Mutations in a minibinder against RecX

The target was the regulatory protein RecX from Gammaproteobacteria.

Target sequence: MRLLARREHSARELAHKLAARGCAASTIDELLQALRQEGLQSDARFAESHARSRVERGYGPLKIRAELAERGVDEGLIEEALAPWSESWMELARGQWQKRFGQPPADRAAWAKQARFLQGRGFPSGLISRLMNEIERDTE

Starting binder sequence: MSEEEEEEERRLVEGVRRVIDENRPTKNRLLEEAEREGDEERKREIYAMEAERVAPVIDGNLTDEEVEALIEEFRSL

Modelled complex:
């Protein structure tokens, strides 16, 4: 697969690949600067594309934020990338719960299992608690 | 750093810059057209098409003829 053509890349990811090819740090900086100047690399586009893809696969904001931070994306760009979903996380978490479980927990063990699943997807504990309370109130 | 390693890095940088420079007139034309129409999806597509022609140069191991073919492919857009 080609380095740039298939998807967006973070600057850190490209730097690591160039370093693995043996490029000196000054050469890496020069190439990254040229790619940025021409719009061929952008951490903002990488963050937006990554966030959208992960949200579509059912992941929550804590996991996506951690993944972007590991890739070297600036905190301001991470916040910009997550902003489109800032009022949707509860609905997104409910959708993941519905797909995986679809029925209220029958006991404390089931409750813990459902909460652990949502936590593993990267949803915040406060949001999970609110969602589980809503599910119990809406129990049929 | 050896002279051979420095020369290989120089050729990599020069190859990338050459493809970028040769593509710039066509890229600018296409981007100006997309901007005039407010078509942000088209702008992303233009950058992706350029990346398809720059990535192989970064990956290395291309003949001069292969580099020229990439330049001509993009220029024909």
């Amino acid at each position: 697969m080609r380095l740039l053509a298939r998807r967006e890349h973070s600057a850190r990811e490209l730097a690591h690949k160039l370093a693995a090819r043996g490029c000196a740090a000054s050469t890496i900086d020069e190439l990254l600067q040229a790619l940025r100047q021409e719009g061929l690399q952008s951490d903002a586009r990488f963050a937006e594309s990554h966030a959208r893809s992960r949200v579509e696969r059912g992941y929550g904001p804590l996991k996506i934020r951690a993944e972007l931070a590991e890739r070297g994306v600036d905190e301001g760009l991470i916040e910009e990338a997550l902003a489109p979903w800032s009022e949707s996380w509860m609905e997104l978490a409910r959708g993941q719960w519905q797909k995986r479980f679809g029925q209220p927990p029958a006991d404390r063990a089931a409750w813990a299992k459902q909460a652990r699943f949502l936590q593993g997807r990267g949803f915040p504990s406060g949001l999970i608690s609110r969602l589980m309370n809503e599910i119990e109130r809406d129990t049929e | 750093m050896s002279e051979e390693e420095e020369e290989e890095e120089r050729r990599l940088v020069e190859g990338v810059r050459r493809v970028i420079d040769e593509n710039r007139p066509t890229k600018n034309r296409l981007l100006e057209e997309a901007e005039r129409e407010g078509d942000e999806e088209r702008k992303r597509e233009i950058y992706a098409m350029e990346a398809e022609r720059v990535a192989p140069v970064i990956d290395g191991n291309l003949t001069d003829e292969e580099v020229e073919a990439l330049i001509e492919e993009f220029r024909s857009l």

All structures and binding effects here were predicted, not measured, and may be mistaken.

Trial 1 changed the binder's tyrosine 47 to leucine and alanine 55 to aspartate. Predicted affinity was far lower than for the starting design. These helix 2 residues had rested against the target's Gly39 and Leu4, respectively, and the variant could not be placed reliably. A charge beside a leucine may have been costly, but neither mutation was tested alone.

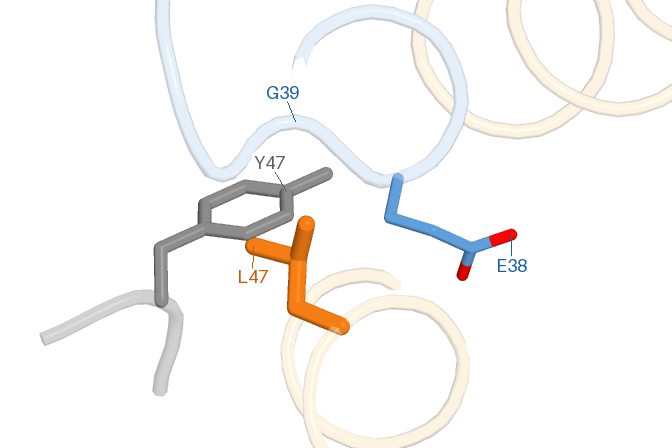
Binder tyrosine 47 to leucine, overlaid on the starting pose near target Glu38 and Gly39, with the old side chain gray, the new one orange and target residues blue. Each close-up shows one of several predicted models, with close polar atoms joined by dashes; a bond that most other predictions lack is treated as absent in the text.

Trial 2 changed methionine 1 to phenylalanine and isoleucine 58 to glutamine, and came out far behind in the prediction. Binder Met1 had made no lasting contact, while Ile58 had packed against target Leu35 and formed a backbone hydrogen bond to target Arg21. No dependable binding geometry emerged, possibly because polar glutamine replaced a hydrophobic contact.

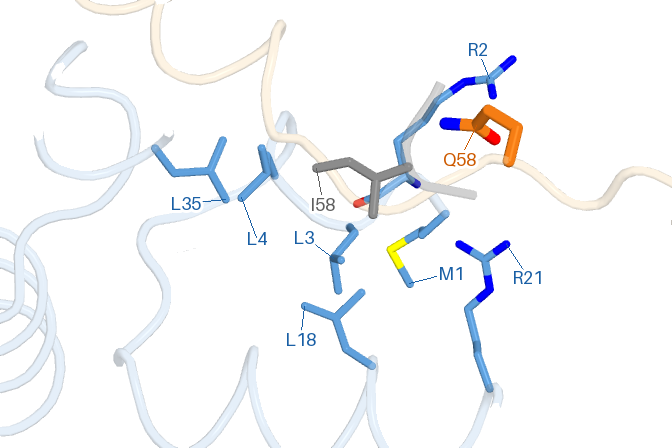
Binder isoleucine 58 to glutamine, overlaid on the starting pose near target Leu18, Arg21 and Leu35.

Trial 3 combined valine 13 to isoleucine, tyrosine 47 to glutamate, glutamate 52 to serine and alanine 55 to leucine. Predicted affinity dropped steeply. The original binder residues had touched the target's Leu31, Gly39, Ala5 and Leu4, in that order. With both helices altered and the variant's placement uncertain, no single cause could be identified.

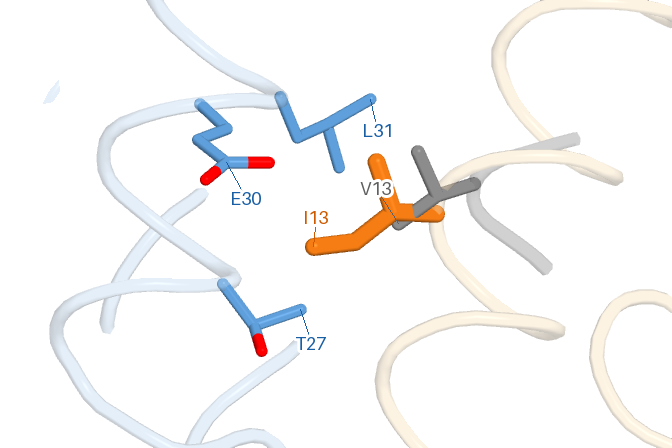
Binder valine 13 to isoleucine, with target Thr27, Glu30 and Leu31.

In trial 4, isoleucine 20 to leucine and arginine 24 to histidine put the design far behind in the prediction. Both helix 1 residues had met target Glu38, Ile20 by packing and Arg24 through a salt bridge. The variant found no convincing position. Histidine is shorter than arginine and mostly neutral, so it probably could not maintain that charge pair.

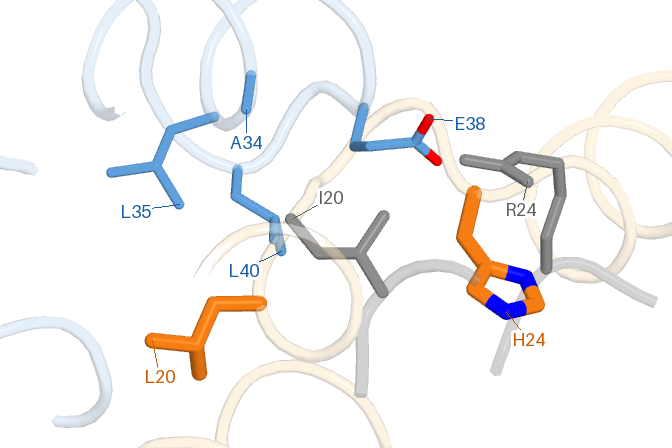
Binder isoleucine 20 to leucine and arginine 24 to histidine, overlaid on the starting pose near target Leu35 and Glu38.

Trial 5 changed isoleucine 20 to phenylalanine and lysine 27 to phenylalanine, and predicted affinity was much lower. Binder Lys27 had held target Glu38 by a salt bridge and a hydrogen bond to its backbone. A phenyl ring can supply neither, and another replacing Ile20 may have crowded the same spot. The model gave no trustworthy complex.

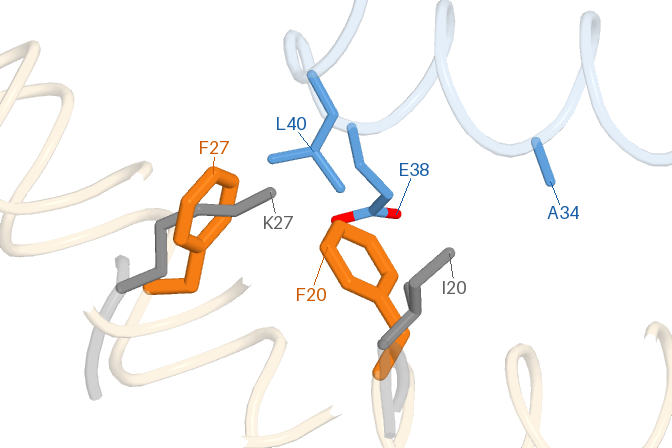
Binder isoleucine 20 to phenylalanine and lysine 27 to phenylalanine, overlaid on the starting pose near target Ala34, Glu38 and Leu40.

Trial 6 paired arginine 24 to histidine with glutamate 52 to leucine. It finished far behind in the prediction, without a settled binding position. Binder Glu52 had lain against target Ala5. The mutation shared with trial 4 strengthened the suspicion that the bridge from binder Arg24 to target Glu38 mattered.

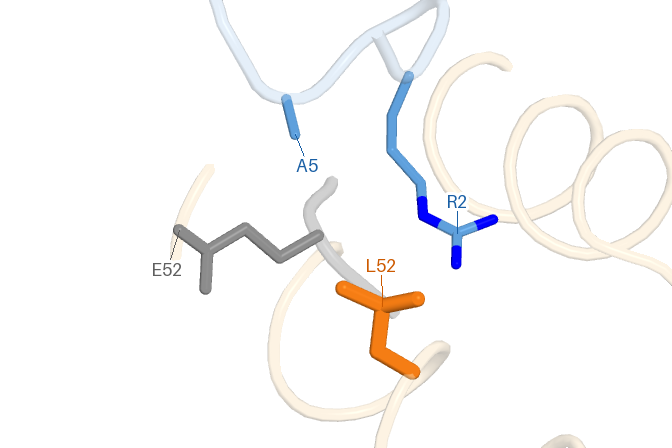
Binder glutamate 52 to leucine, overlaid on the starting pose near target Arg2 and Ala5.

Trial 7 made the mutations valine 16 to serine, arginine 17 to aspartate, tyrosine 47 to phenylalanine and aspartate 59 to glutamate. Predicted affinity fell sharply. Binder Val16 had packed against target Leu31, and binder Arg17 had paired with target Glu30. Turning the first polar and reversing the second's charge seemed likelier causes than the conservative changes beside target Gly39 and Arg21, but the variant was too poorly placed to tell.

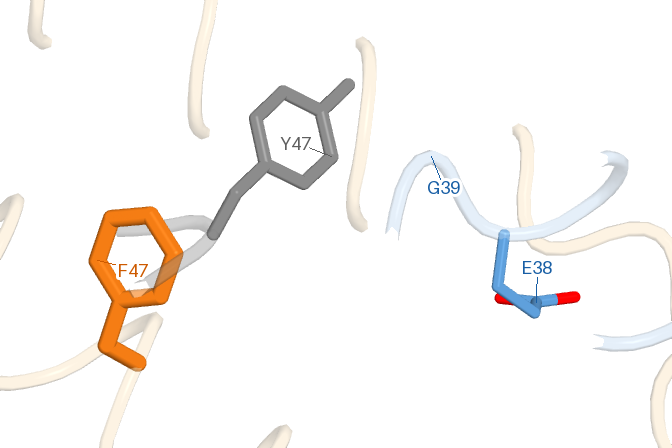
Binder tyrosine 47 to phenylalanine, overlaid on the starting pose near target Glu38 and Gly39.

Trial 8 changed tyrosine 47 to leucine and glutamate 50 to alanine. It came out far ahead in the prediction and became the current lead. Binder Glu50 had packed against target Leu40, but with its negative charge close to target Glu38. Ala50 only grazed Leu40 and carried no charge, while binder Leu47 kept the contact with target Gly39. The binder's Arg24, Ala51 and Ile58 gained packing against the target's Glu38, Leu40 and Leu18, respectively, although Ile58 left target Leu35 and binder Leu12 left target Leu31. Relief of repulsion was a plausible explanation, especially as Leu47 had also appeared in trial 1, but Ala50 was not isolated.

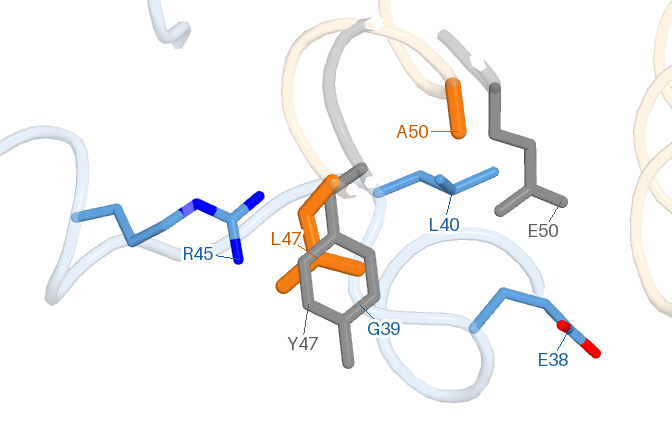
Binder tyrosine 47 to leucine and glutamate 50 to alanine, with target Glu38, Gly39, Leu40 and Arg45.

In trial 9, glutamate 9 to lysine and glutamate 52 to arginine gave a much lower predicted affinity than the current lead. Binder Glu9 had packed against target Cys23 and hydrogen bonded to target Thr27 and the Ala24 backbone. Lysine cannot accept such bonds, and binder Arg52 put a positive charge where Glu52 had touched target Arg6. Either might explain why no reliable complex formed in the model.

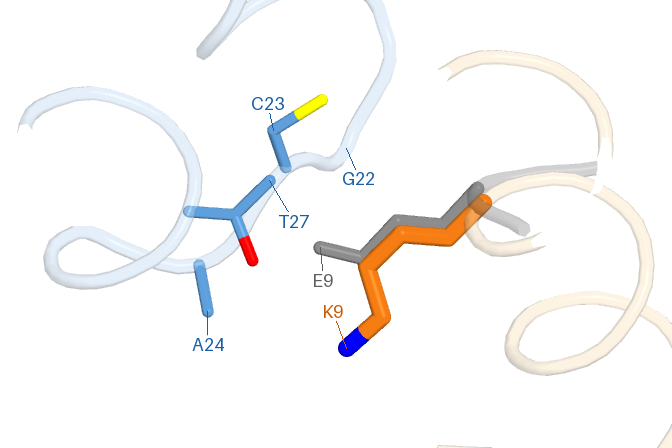
Binder glutamate 9 to lysine, overlaid on the current lead's pose near target Cys23, Ala24 and Thr27.

Trial 10 changed lysine 27 to alanine and glutamate 52 to alanine. The prediction left it far behind, with its position on the target unresolved. The mutations removed the side chains that had reached target Glu38 and Arg6, respectively. As in trial 5, losing the charge and hydrogen bond of binder Lys27 was a reasonable suspect.

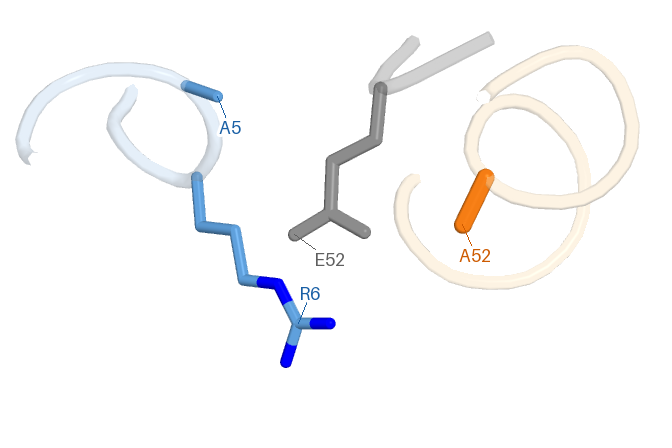
Binder glutamate 52 to alanine, overlaid on the current lead's pose near target Ala5 and Arg6.

Trial 11 combined glutamate 9 to glutamine, glutamate 52 to alanine, proline 56 to tyrosine and glutamate 73 to arginine. Predicted affinity was higher, and all four were carried into the current lead. Binder Gln9 stayed against target Cys23 without the earlier hydrogen bonds, and binder Ala52 only brushed target Leu4, Ala5 and Arg6. At previously unengaged positions, binder Tyr56 reached target Leu4 and binder Arg73 reached target Met1. Binder Val13 and Arg17 added packing on target Thr27 and Leu31, while binder Val57 and Asn61 lost hydrogen bonds to target Arg21. The added packing may have outweighed the lost bonds. Since Ala52 was tolerated here, Ala27 looked the likelier problem in trial 10.

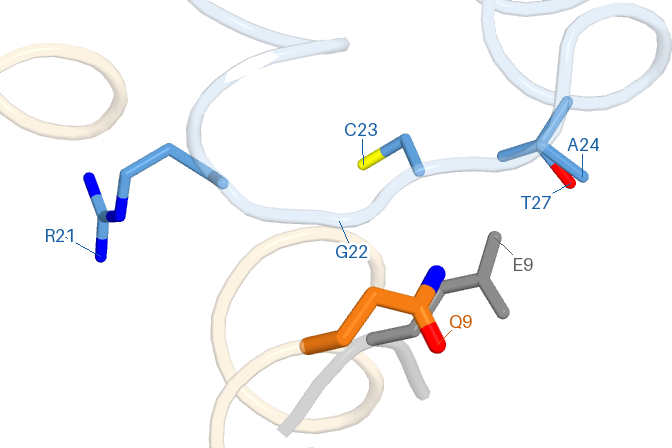
Binder glutamate 9 to glutamine, with target Cys23, Ala24 and Thr27.

Trial 12 changed arginine 17 to lysine, arginine 53 to alanine, alanine 55 to aspartate and tyrosine 56 to alanine. It came out about level with the current lead in the prediction and was not kept. Binder Lys17 preserved the salt bridge to target Glu30 and the packing on Leu31. The new alanines gave up contact with target Leu4, while binder Asp55 gained a salt bridge to target Arg6, so the effects may have cancelled. Aspartate at 55, also present in trial 1, was evidently tolerable in this setting.

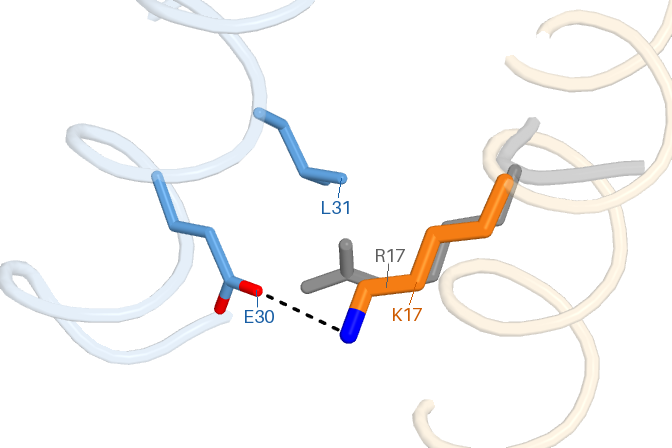
Binder arginine 17 to lysine, with target Glu30 and Leu31.

Trial 13 introduced glutamine 9 to aspartate, leucine 12 to methionine, arginine 24 to asparagine and asparagine 61 to glutamate. Predicted affinity was far lower, and no credible placement was found. Binder Gln9 had touched target Cys23, while binder Leu12 and, faintly, Asn61 had touched target Arg21. Neutral Asn24 could not form the salt bridge to target Glu38, which fitted trials 4 and 6, though the other mutations could have contributed.

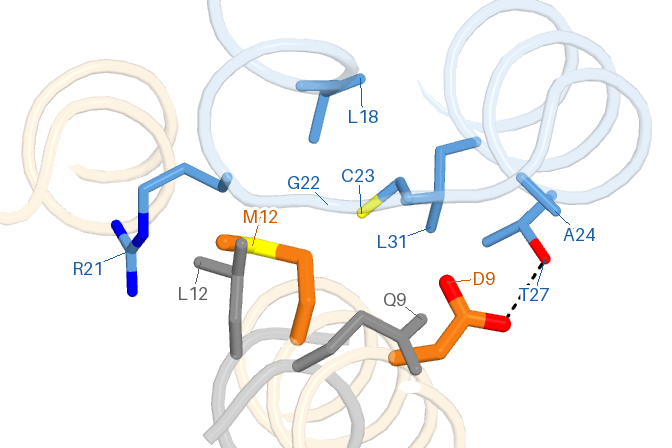
Binder glutamine 9 to aspartate and leucine 12 to methionine, overlaid on the current lead's pose near target Arg21, Cys23 and Thr27.

In trial 14, leucine 12 to isoleucine, arginine 17 to lysine, alanine 51 to serine and alanine 69 to glutamate left predicted affinity essentially unchanged, so the current lead stayed. Binder Ile12 touched target Cys23 as well as Arg21, binder Ser51 added a hydrogen bond to the backbone of target Leu40, and binder Glu69 skimmed target Met1. Binder Gln9 also gained hydrogen bonds to target Ala24 and Thr27. However, binder Lys17 did not hold target Glu30 or Leu31 this time, and packing on target Gly22 and Gly39 was lost, perhaps offsetting those gains.

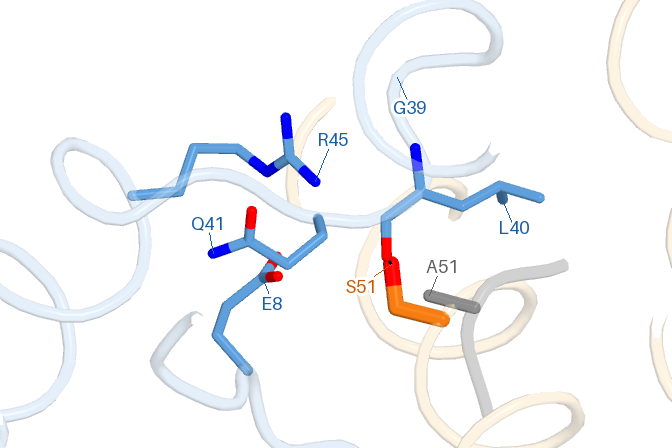
Binder alanine 51 to serine, with target Gly39, Leu40 and Gln41.

Trial 15 changed valine 13 to leucine and valine 54 to leucine, and fell far behind in the prediction. Binder Val13 had packed against target Thr27 and Leu31, whereas Leu13 kept only Thr27. Binder Leu54 still met target Leu35, but binder Arg17 lost target Glu30 and Leu31. The longer side chains may have displaced helix 1, at a cost that a new hydrogen bond from binder Tyr56 to the target Leu4 backbone did not cover.

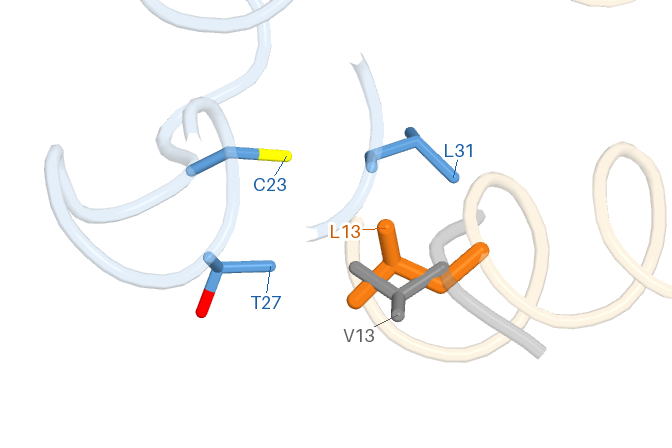
Binder valine 13 to leucine, with target Cys23, Thr27 and Leu31.

Trial 16 paired leucine 12 to valine with valine 54 to leucine. Predicted affinity was lower. Binder Val12 kept target Arg21 and added Cys23, and binder Leu54 remained on target Leu35. Yet binder Val13 slipped off target Thr27, and the bridge from binder Arg17 to target Glu30 disappeared again. The shared Leu54 may have been too bulky, although losing that bridge had been compatible with a level result in trial 14.

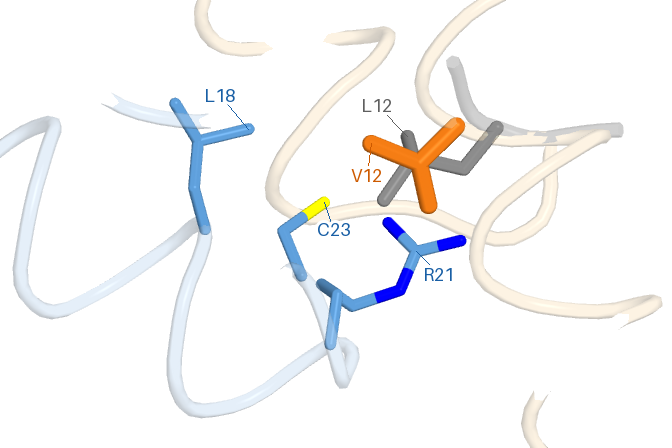
Binder leucine 12 to valine, with target Leu18, Arg21 and Cys23.

Trial 17 changed alanine 48 to arginine and alanine 55 to leucine. It came out ahead in the prediction and became the current lead. Binder Ala48 had made no lasting contact, but Arg48 lay against target Glu8 and formed a salt bridge with it. Binder Leu55 packed against target His9, which alanine had scarcely reached. Both longer side chains appeared to suit this target loop, despite lost packing on target Arg6 and Lys17. Their shares could not be separated, and Leu55 had not rescued the different combination in trial 3.

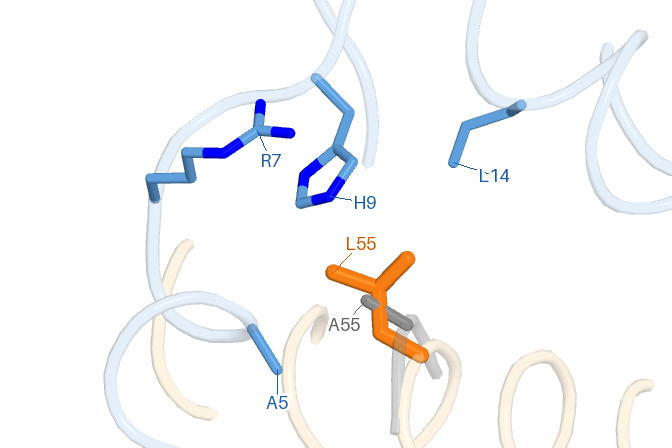
Binder alanine 55 to leucine, with target Ala5, Arg7, His9 and Leu14.

In trial 18, glutamate 5 to alanine and aspartate 64 to glutamate made no appreciable difference to predicted affinity and were not kept. Neither binder position, in helix 1 or helix 3, engaged the target before or after, which probably explained the result.

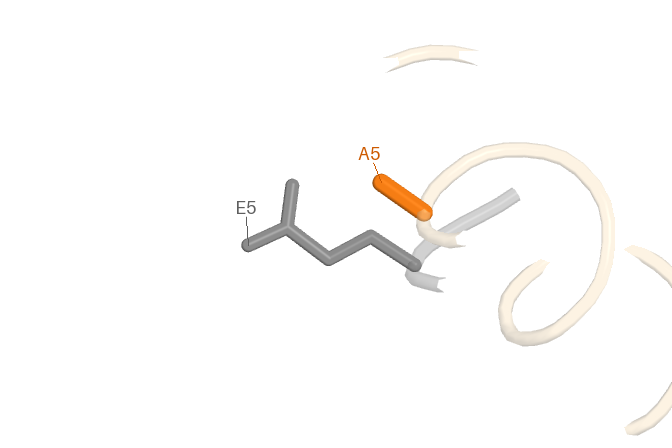
Binder glutamate 5 to alanine, with no target residue near enough to draw.

Trial 19 changed lysine 43 to isoleucine and asparagine 61 to proline. The prediction put it roughly even with the current lead, which was retained. Binder position 43 stayed clear of the target, and Pro61, like Asn61, only grazed target Arg21. A backbone hydrogen bond to Arg21 moved from binder Gly60 to Val57, apparently an even exchange.

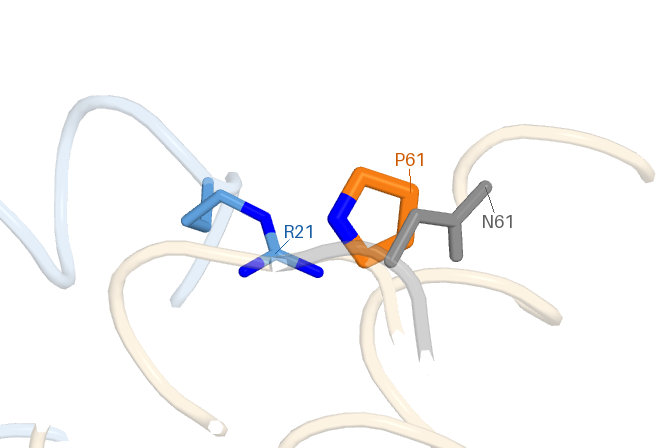
Binder asparagine 61 to proline, with target Arg21.

The best design overall was that of trial 17, with a confidently modelled interface and a far higher predicted affinity than the start. It carried Gln9, Leu47, Arg48, Ala50, Ala52, Leu55, Tyr56 and Arg73.

Final binder sequence: MSEEEEEEQRRLVEGVRRVIDENRPTKNRLLEEAEREGDEERKREILRMAAARVLYVIDGNLTDEEVEALIERFRSL

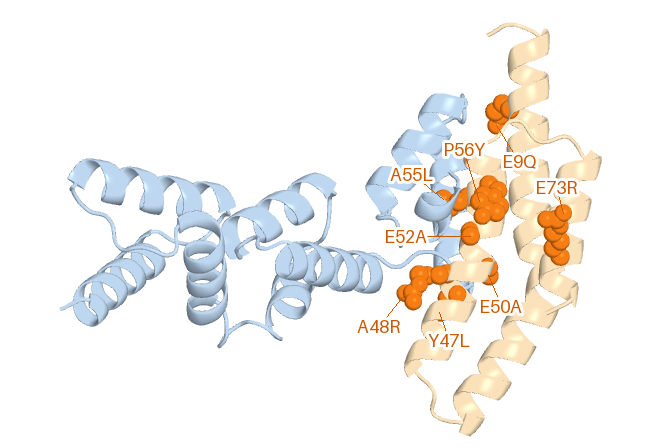
The final complex, with the target pale blue, the binder pale orange and side chains that differ from the start as orange spheres.

The predictions favored positive binder side chains facing the target's glutamates: Arg24 and Lys27 at Glu38, Arg17 at Glu30, and Arg48 at Glu8. Every variant that replaced Arg24 or Lys27 fell far behind, though always alongside other mutations, whereas position 17 tolerated lysine. Complementing these, binder Glu8, Glu45 and Asp59 paired with target Arg21, Arg6 and Lys17, respectively, and the backbone at binder Ile58 and Gly60 also held Arg21.

For packing, the predictions favored aliphatic binder residues of fitting size: Val13 on target Thr27 and Leu31, Ile20 and Val54 on target Leu35, Leu47 on target Gly39 and Arg45, Ala51 on target Leu40, Leu55 on target His9, and Ile58 on target Lys17 and Leu18. Neutral Gln9 suited target Cys23. Binder Tyr56 and Arg73 were not among the final contacts, so their value remained unclear.

With the caution that mutations were only tested in groups, the predictions favored avoiding a negative charge at binder position 50 beside target Glu38, neutral residues at 24 and 27, a charge reversal at 17, a polar residue at 58, and side chains larger than valine at 13 and 54.